Engineer: The target is a TIGR04325 family methyltransferase from Burkholderiaceae.

Target sequence: MGAFAWMHGALDALHDAPGVWHLRRASAERKFAANTRSNLFRGVFDSAEAALASAPKTRPLSYDNADSAELYLRRLKIDDYDHPSMFWLQNGFQAGLRSVVDLGGSVGIKYFAFSPFIDFPADLRWRVIDMPAVARRGREFAASRGAPSHLSFSDDVADIDGIDMLFVSGTLQYLPQTLDQILASLARKPRRIVVNTTAIHPTRDFFTLNSIGTAFCAYRVQSRDRFVDSVLAQGYTLRDEWRNIGKQLRLPFSPGHGLEDYKGFCFEASA

Starting minibinder: MYEEYYNDKKLLNILKAFFKDYLGEDFKDDEELKRKLEKAKYDEWLDFHVRGIIFMKMGINEESLKEYIEWLKSKKR

The predicted pose of the binder on its target:
Amino acid sequence: MGAFAWMHGALDALHDAPGVWHLRRASAERKFAANTRSNLFRGVFDSAEAALASAPKTRPLSYDNADSAELYLRRLKIDDYDHPSMFWLQNGFQAGLRSVVDLGGSVGIKYFAFSPFIDFPADLRWRVIDMPAVARRGREFAASRGAPSHLSFSDDVADIDGIDMLFVSGTLQYLPQTLDQILASLARKPRRIVVNTTAIHPTRDFFTLNSIGTAFCAYRVQSRDRFVDSVLAQGYTLRDEWRNIGKQLRLPFSPGHGLEDYKGFCFEASA
Amino acid sequence: MYEEYYNDKKLLNILKAFFKDYLGEDFKDDEELKRKLEKAKYDEWLDFHVRGIIFMKMGINEESLKEYIEWLKSKKR
């Protein structure tokens, strides 16, 4: 065994020493508090309230904010893990479904990103639901891109009621309600639900604190079986499930709680 | 990113079948397919299909993969 291997072993042992562990944790906490650019996570909590209570005082807690048009234009792209979502939406259109709620869809990012690649029906209705400032910016953004007559924006979750398909991408982890709670509040539930980019742990339910660079947000991570069973209890069957390969949740100092990938799902209303 | 998957024989066979059905193109071996893939990455429409097949094969169940491939075959430029 060469000196090179000896050096790596010695460095590993230093990282695991109790004094070094505390220094590493303190350093990580300082980086988390000072974060301005990265999407970082830390801590394991029993509630959104506990996660938010733990936040450093260096950034505001999450709030309704709009981004620049330049930033939205850069986000107009298809991620590799969007392909199953596009398939199930297109499959729904081919089966006669016409109306879509895009919950947390920002300024219509996925509507615009998908439109060159999937066949929108002539009688499509696409409604983005987001926070009030984001919805207002969405109307402006859509106007600058040709104001498609079938694209609209709302800030009211009640506007899901009676829609054919619910599309939820990258959103559930930030909501105060779980998906089953939202569904239980509706008089006319959607016939299809397409979920993507959602933080699903194989066995654990917990909250973490998310730093998005400009704010701290509570972040819900749901166990796979509890999440799926809760939606099925609202009158659905699981049609499909996929991994968002390459999208990870890195949770330092919390072994067993990180995610190797996020998840997506297609649920269909039972006959 | 295609190159990461060039040793996945099952995926390459799926891609050969896709190109045969979609474009009428036969490949005598994996090397001909790889040459096609190197060109396809610069064609936005083909790249969309190839990336879709790769990701679905890696991340979705086999029944959905069959339906997805049939959907991709139905789409024309």
């Amino acid at each position: 065994m060469g000196a090179f291997a000896w050096m790596h072993g010695a460095l590993d042992a230093l990282h695991d020493a109790p004094g070094v562990w505390h220094l590493r944790r303190a350093s990580a906490e300082r980086k988390f508090a000072a974060n301005t650019r990265s999407n970082l996570f830390r801590g394991v909590f029993d509630s959104a309230e506990a996660a938010l209570a733990s936040a450093p005082k260096t950034r505001p807690l999450s709030y309704d904010n709009a981004d620049s048009a330049e930033l939205y234009l850069r986000r107009l792209k298809i991620d590799d893990y969007d392909h199953p979502s596009m398939f199930w939406l297109q499959n729904g259109f081919q089966a006669g479904l016409r109306s879509v709620v895009d919950l947390g869809g920002s300024v219509g990012i996925k509507y615009f990103a998908f439109s060159p690649f999937i066949d929108f029906p002539a009688d499509l209705r696409w409604r983005v639901i987001d926070m009030p400032a984001v919805a207002r910016r969405g109307r402006e953004f859509a106007a600058s891109r040709g104001a498609p007559s079938h694209l609209s924006f709302s800030d009211d979750v009640a506007d899901i009621d009676g829609i054919d398909m619910l599309f939820v991408s990258g959103t559930l982890q930030y909501l105060p309600q779980t998906l089953d709670q939202i569904l239980a509040s509706l008089a006319r539930k959607p016939r299809r639900i397409v979920v993507n980019t959602t933080a699903i742990h194989p066995t654990r339910d917990f909250f973490t604190l998310n730093s998005i660079g400009t704010a701290f947000c509570a972040y819900r991570v749901q166990s796979r079986d509890r999440f799926v069973d809760s939606v099925l209890a609202q009158g659905y069957t699981l049609r499909d499930e996929w991994r968002n390969i390459g999208k990870q949740l890195r949770l330092p100092f919390s072994p067993g709680h990180g995610l190797e990938d996020y998840k997506g799902f297609c649920f269909e209303a039972s006959a | 990113m295609y190159e990461e998957y060039y040793n996945d024989k099952k995926l390459l066979n799926i891609l050969k079948a896709f190109f045969k059905d979609y474009l009428g193109e036969d490949f005598k071996d994996d090397e001909e397919l790889k040459r096609k893939l190197e060109k396809a990455k610069y064609d936005e429409w083909l790249d969309f299909h190839v990336r879709g097949i790769i990701f679905m094969k890696m991340g979705i169940n086999e029944e959905s993969l069959k339906e997805y491939i049939e959907w991709l075959k139905s789409k024309k430029r």

Analyst: All structures and binding effects discussed here are computed predictions, not measurements.

Engineer: Does F48L/S64R/E67Y in the binder leave predicted binding intact?

Analyst: No, it severely impairs predicted binding, so the starting design remains the parent sequence. There, binder Phe48 rests against the target's Ile78, His83, Met86 and Phe117, Ser64 hydrogen-bonds to target Asp240, and Glu67 touches target Phe87. The variant cannot be placed reliably on the target. Leucine may fill the Phe48 site poorly, but the three swaps cannot be separated.

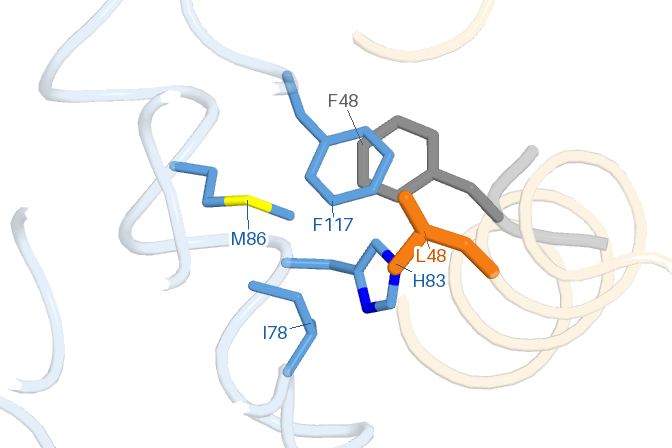
F48L, with the old side chain gray, the new one orange, and target Ile78, His83, Met86 and Phe117 blue. Here and below, any dashes link polar atoms that lie close in one sampled model; the description keeps to bonds found in a majority of the models.

Engineer: Might K75Y make this a weaker binder in the predictions?

Analyst: Yes, it is predicted to be weaker. Binder Lys75, in a loop near the chain's end, forms a salt bridge with target Asp119 and a hydrogen bond to the backbone of target Phe117. Tyrosine lies against both and hydrogen-bonds to Asp119, but it is uncharged, and those contacts apparently do not make up for the lysine's.

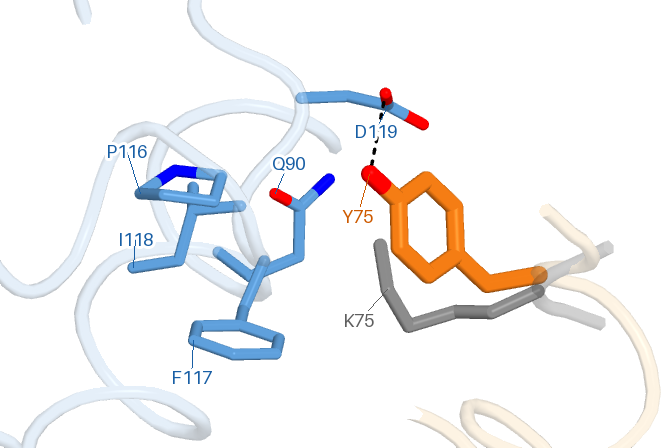
K75Y beside target Phe117, Ile118 and Asp119.

Engineer: Consider M56Y/W71H/K75I. Does it raise, lower or preserve modelled binding?

Analyst: It lowers modelled binding sharply, leaving no dependable bound arrangement. In the parent sequence, Met56 meets target Pro84, Trp71 meets target Gln90, and Lys75 pairs with target Asp119. The swaps add bulk at the first site, shrink the ring at the second and remove the charge at the third. Any of these could contribute.

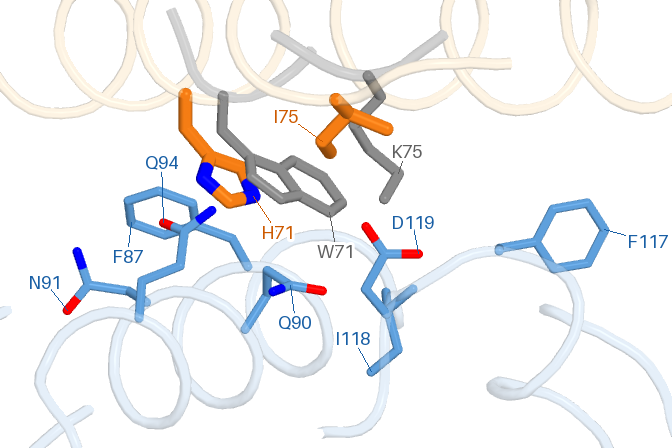
W71H/K75I near target Phe87, Gln90, Phe117 and Asp119.

Engineer: Is it true that M58K would leave predicted binding unaffected?

Analyst: No, predicted binding drops steeply. Met58, late in the binder's fourth helix, leans on target Ile245. With lysine, the binder's placement becomes uncertain. A plausible reason is that a charged tip is a poor neighbor for that hydrophobic side chain.

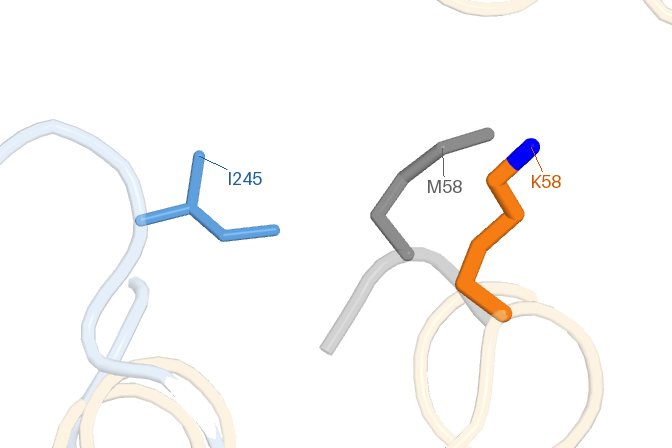
M58K near target Ile245, with the variant superimposed on the earlier design's pose.

Engineer: Does M56I leave the computed affinity intact?

Analyst: No, computed affinity falls a long way. Binder Met56 sits against target Pro84, whereas the isoleucine variant yields no trustworthy complex. Both residues are hydrophobic, so shape probably matters: isoleucine branches close to the backbone and lacks methionine's flexible reach.

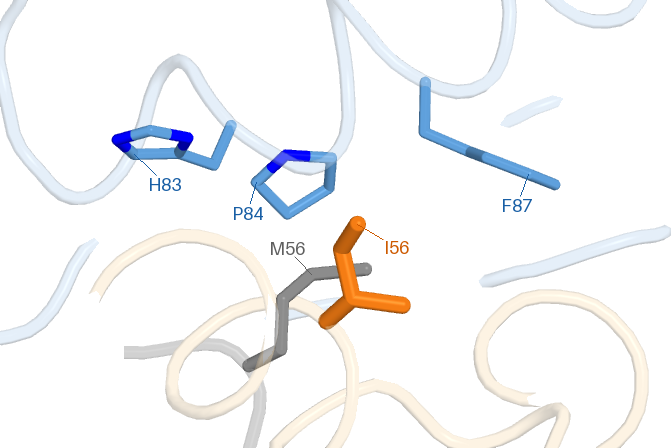
M56I beside target His83, Pro84 and Phe87.

Engineer: Is the M58F variant expected to bind less well than the parent sequence?

Analyst: No, it is expected to bind better, and it becomes the parent sequence. The contacts do not explain why. Binder Phe58 gives up methionine's contact with target Ile245 without finding a consistent partner, and binder Glu67 loses touch with target Phe87. Together with M58K, this suggests that a nonpolar side chain suits the position better than a positive one.

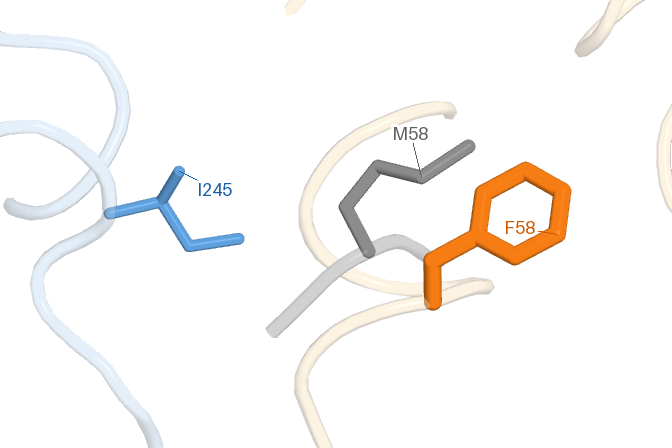
M58F shown with target Ile245.

Engineer: Does F55Q leave modelled binding intact?

Analyst: Yes, modelled binding is essentially untouched, and the swap is not kept. Phe55, on the binder's fourth helix, lies against target Asp80, Tyr81 and Pro84. Glutamine retains the first two and hydrogen-bonds to the backbone of target Ile245, while the backbones of binder Phe58 and Gly59 bond to target Arg243. However, binder Asn61 loses its bond to the target's Arg239 backbone, and binder Ser64 leaves target Trp88. Gains and losses may cancel.

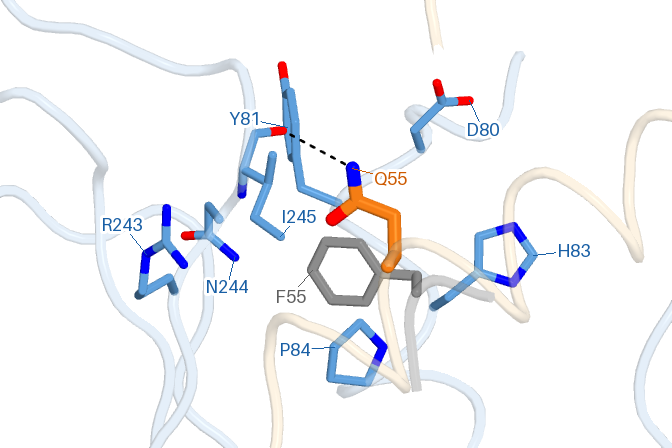
F55Q among target Asp80, Tyr81, Pro84, Arg243 and Ile245.

Engineer: Can you tell me whether I60N makes this a weaker binder in the predictions?

Analyst: Yes, it is predicted to be weaker. Ile60, in the loop between the binder's fourth and fifth helices, contacts target Pro84 and Asp240. Asparagine only grazes target Asp240 and Glu241. Binder Asn61 also loses its hydrogen bonding to Asp240, and binder Phe55 slips off Pro84. That loosening seems to outweigh the return of binder Glu67 to target Phe87.

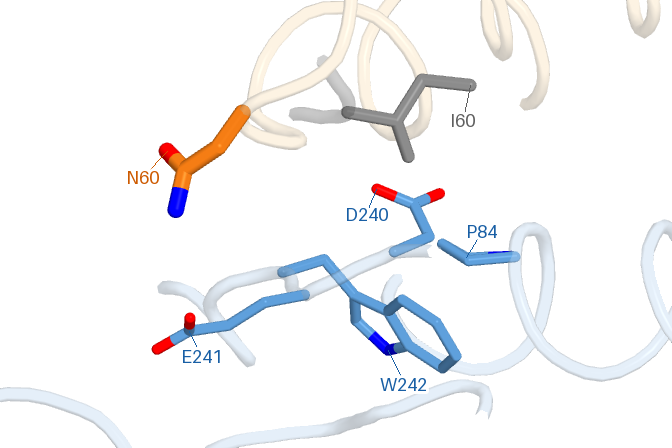
I60N near target Pro84, Asp240, Glu241 and Trp242.

Engineer: Take E67L. Does it raise, lower or preserve predicted binding?

Analyst: It raises predicted binding, and joins M58F in the parent sequence. Glu67, on the binder's fifth helix, forms a salt bridge with target Arg239 at this stage. Leucine instead settles against target Phe87. A hydrophobic side chain on that ring is probably worth more than the charge pair, even though binder Ile60 loses contact with target Asp240.

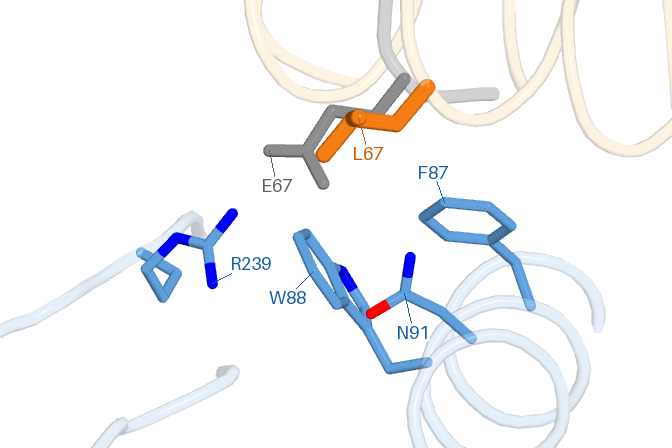
E67L beside target Phe87, Trp88, Asn91 and Arg239.

Engineer: Is it true that H49A would leave computed binding unaffected?

Analyst: No, computed binding drops, so the parent sequence stands. Neither histidine nor alanine at this fourth-helix position holds a lasting contact with the target, so the effect looks indirect. Binder Phe55 loses target Tyr81 and Pro84, and binder Asn61 loses its bond to the target's Arg239 backbone. New contacts from binder Ile60 and Tyr68 apparently fail to compensate.

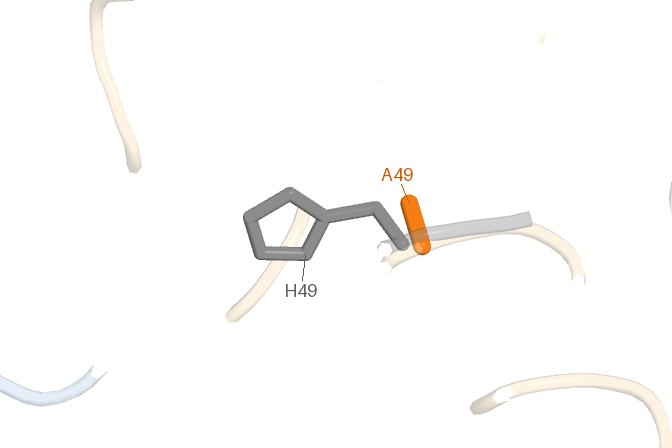
H49A, with no target residue near enough to be drawn.

Engineer: Does H49A/F55Q/I60N leave the predicted affinity intact?

Analyst: Predicted affinity actually increases, and all three swaps enter the parent sequence. Binder Gln55 keeps phenylalanine's contacts with target Asp80, Tyr81 and Pro84 and adds a hydrogen bond to the target's Arg243 backbone. Where binder Ile60 touches only Pro84, Asn60 also reaches target Trp242 and hydrogen-bonds to target Asp240. The backbones of binder Phe58 and Gly59 bond to Arg243, and binder Tyr68 to target His83, though binder Met56 and Asn61 give up some contacts. Ala49 itself has no stable partner on the target.

Singly, H49A and I60N weaken predicted binding and F55Q is neutral, although the last two results come from before E67L. The swaps seem to depend on their surroundings, perhaps because a small shift in seating lets both amides find partners. No one swap can take the credit.

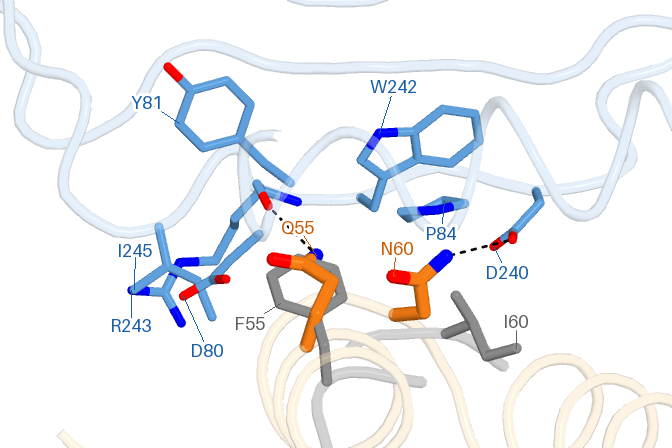
F55Q/I60N among target Asp80, Tyr81, Pro84, Asp240, Trp242 and Arg243.

Engineer: Is the F48L/N61Y/S64K variant modelled to bind less well than the parent sequence?

Analyst: Yes, far less well in the predictions. Binder Leu48 keeps target His83 and Phe117 but trades Met86 for Ile78. Tyr61 loses asparagine's faint contact with target Asp240. Lys64 replaces serine's hydrogen bond to Asp240 with a salt bridge and lies along target Phe87 and Trp88. Meanwhile, binder Gln55 and Phe58 lose their hydrogen bonds to target Arg243. A new salt bridge may count for little when other parts of the interface are disturbed, though the responsible swap is unclear.

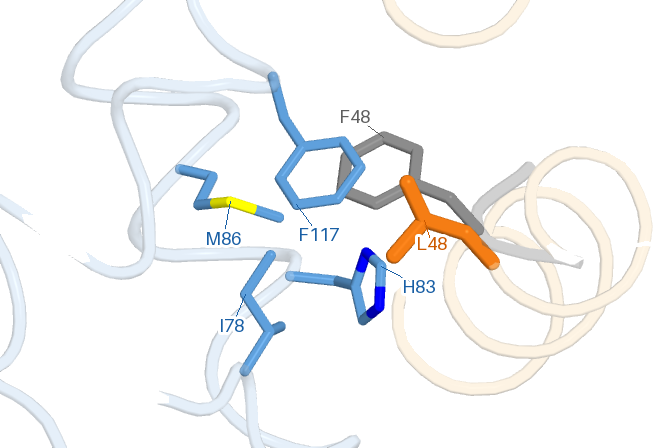
F48L beside target Ile78, His83, Met86 and Phe117.

Engineer: Does F48Q/G52N/S64E leave computed binding intact?

Analyst: No, it badly impairs computed binding, and no convincing complex emerges. Gln48 removes the binder's ring from target His83, Met86 and Phe117. Asn52 adds a side chain where glycine just brushes His83, and Glu64 puts a negative charge where serine bonds to target Asp240. Lost packing, crowding and repulsion are all possible causes.

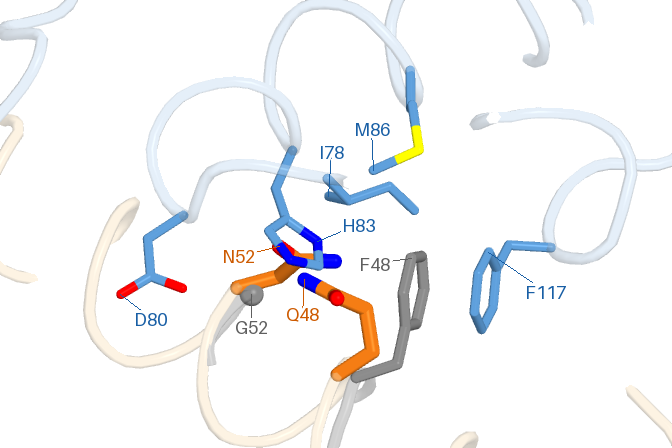
F48Q/G52N near target Asp80, His83, Met86 and Phe117, with the variant superimposed on the earlier design's pose.

Engineer: Might E63L make this a weaker binder in the predictions?

Analyst: Not weaker, just about equivalent in predicted binding, so the parent sequence is unchanged. Glu63, on the binder's fifth helix, forms a salt bridge with target Arg239, while leucine makes no persistent contact. The bridge seems to add little, as is common when water competes for the charges.

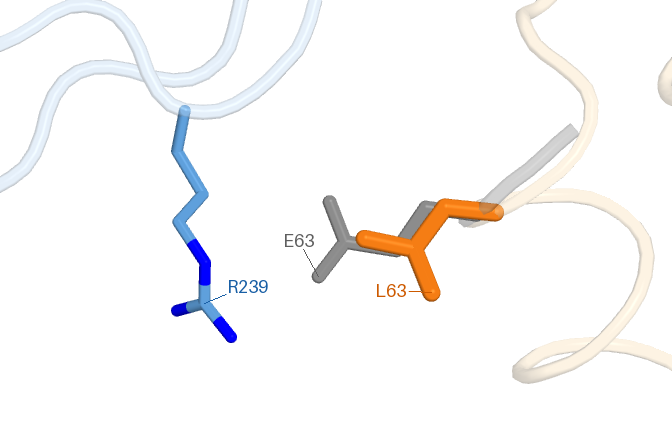
E63L shown with target Arg239.

Engineer: Consider E63D. Does it raise, lower or preserve modelled binding?

Analyst: It roughly preserves modelled binding and is not carried forward. Aspartate keeps the charge but is shorter, and the bridge to target Arg239 disappears again. This supports the inference that the pairing is dispensable.

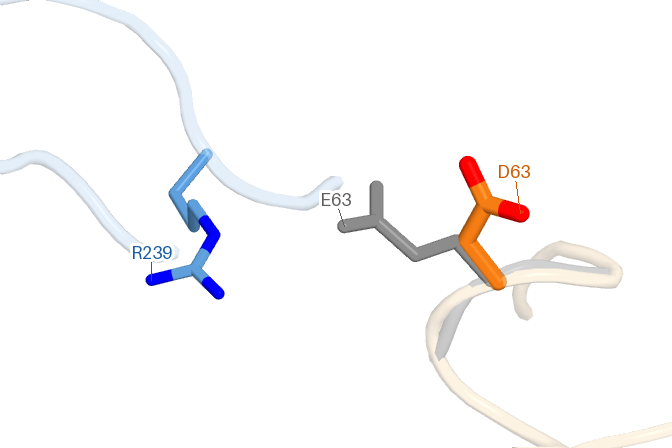
E63D shown with target Arg239.

Engineer: Is it true that F48V/L67Y/W71T would leave predicted binding unaffected?

Analyst: No, predicted binding drops greatly. Binder Val48 retains target Phe117 but loses His83 and Met86. Binder Trp71 covers target Phe87, Gln90 and Ile118 and hydrogen-bonds to Gln90, whereas threonine merely skims target Gln94. Tyr67 touches Phe87 as leucine does, and binder Glu63 loses its salt bridge. Removing two large aromatic surfaces is a likely cause, though neither is isolated here.

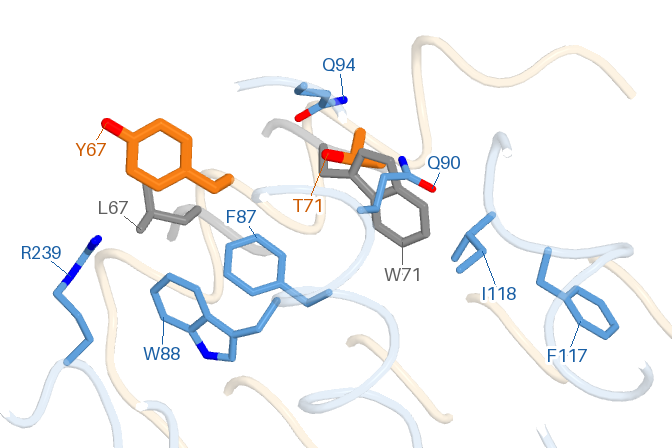
L67Y/W71T near target Phe87, Gln90, Gln94 and Ile118.

Engineer: Does F48Y leave the computed affinity intact?

Analyst: No, computed affinity drops, and the binder sits differently. Its Phe48 lies on target His83, Met86 and Phe117. Tyr48 instead meets target Asp80, Tyr81, His83 and Pro84 and hydrogen-bonds to the backbones of target Arg243 and Ile245. The added hydroxyl may be poorly accommodated at the original, largely nonpolar site.

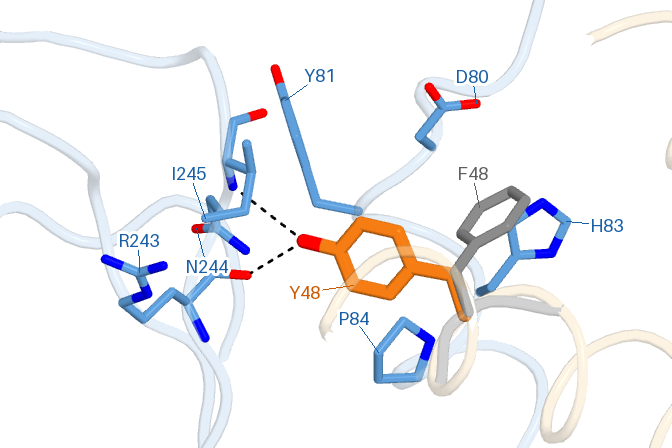
F48Y among target Asp80, Tyr81, His83, Pro84, Arg243 and Ile245, with the old binder superimposed on the new pose.

Engineer: Which design comes out best overall?

Analyst: The one carrying H49A/F55Q/M58F/I60N/E67L. It is predicted to bind far better than the starting design, with a confidently modelled interface.

Its sequence: MYEEYYNDKKLLNILKAFFKDYLGEDFKDDEELKRKLEKAKYDEWLDFAVRGIIQMKFGNNEESLKLYIEWLKSKKR

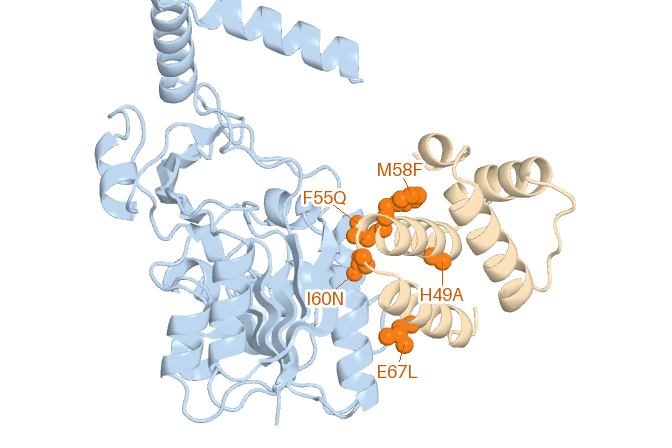
The whole final complex, with the target pale blue, the binder pale orange and side chains that differ from the start as orange spheres.

Engineer: What does this target want from a binder?

Analyst: The predictions favor hydrophobic and aromatic side chains along the target's helical surface from His83 to Gln90 and the nearby Phe117 loop. That means binder Phe48 on His83, Met86 and Phe117, a flexible Met56 on Pro84, Leu67 and Tyr68 on Phe87, and Trp71 across Phe87, Gln90 and Ile118.

Beside that patch, they favor polar partners: binder Gln55 and the backbone at 58 and 59 for target Arg243, and binder Asn60 and Ser64 for target Asp240. Gln55 and Asn60 show their benefit as a set with Ala49. The binder's positive Arg51 and Lys75 pair with target Asp80 and Asp119, respectively. Phenylalanine is preferred at binder position 58, while position 63 tolerates losing its salt bridge.

In the binder, the predictions argue against tyrosine at 48 or 75, isoleucine at 56 and lysine at 58. They also disfavor smaller residues at 48 and 71 and charged ones at 64, although that evidence comes only from combined swaps.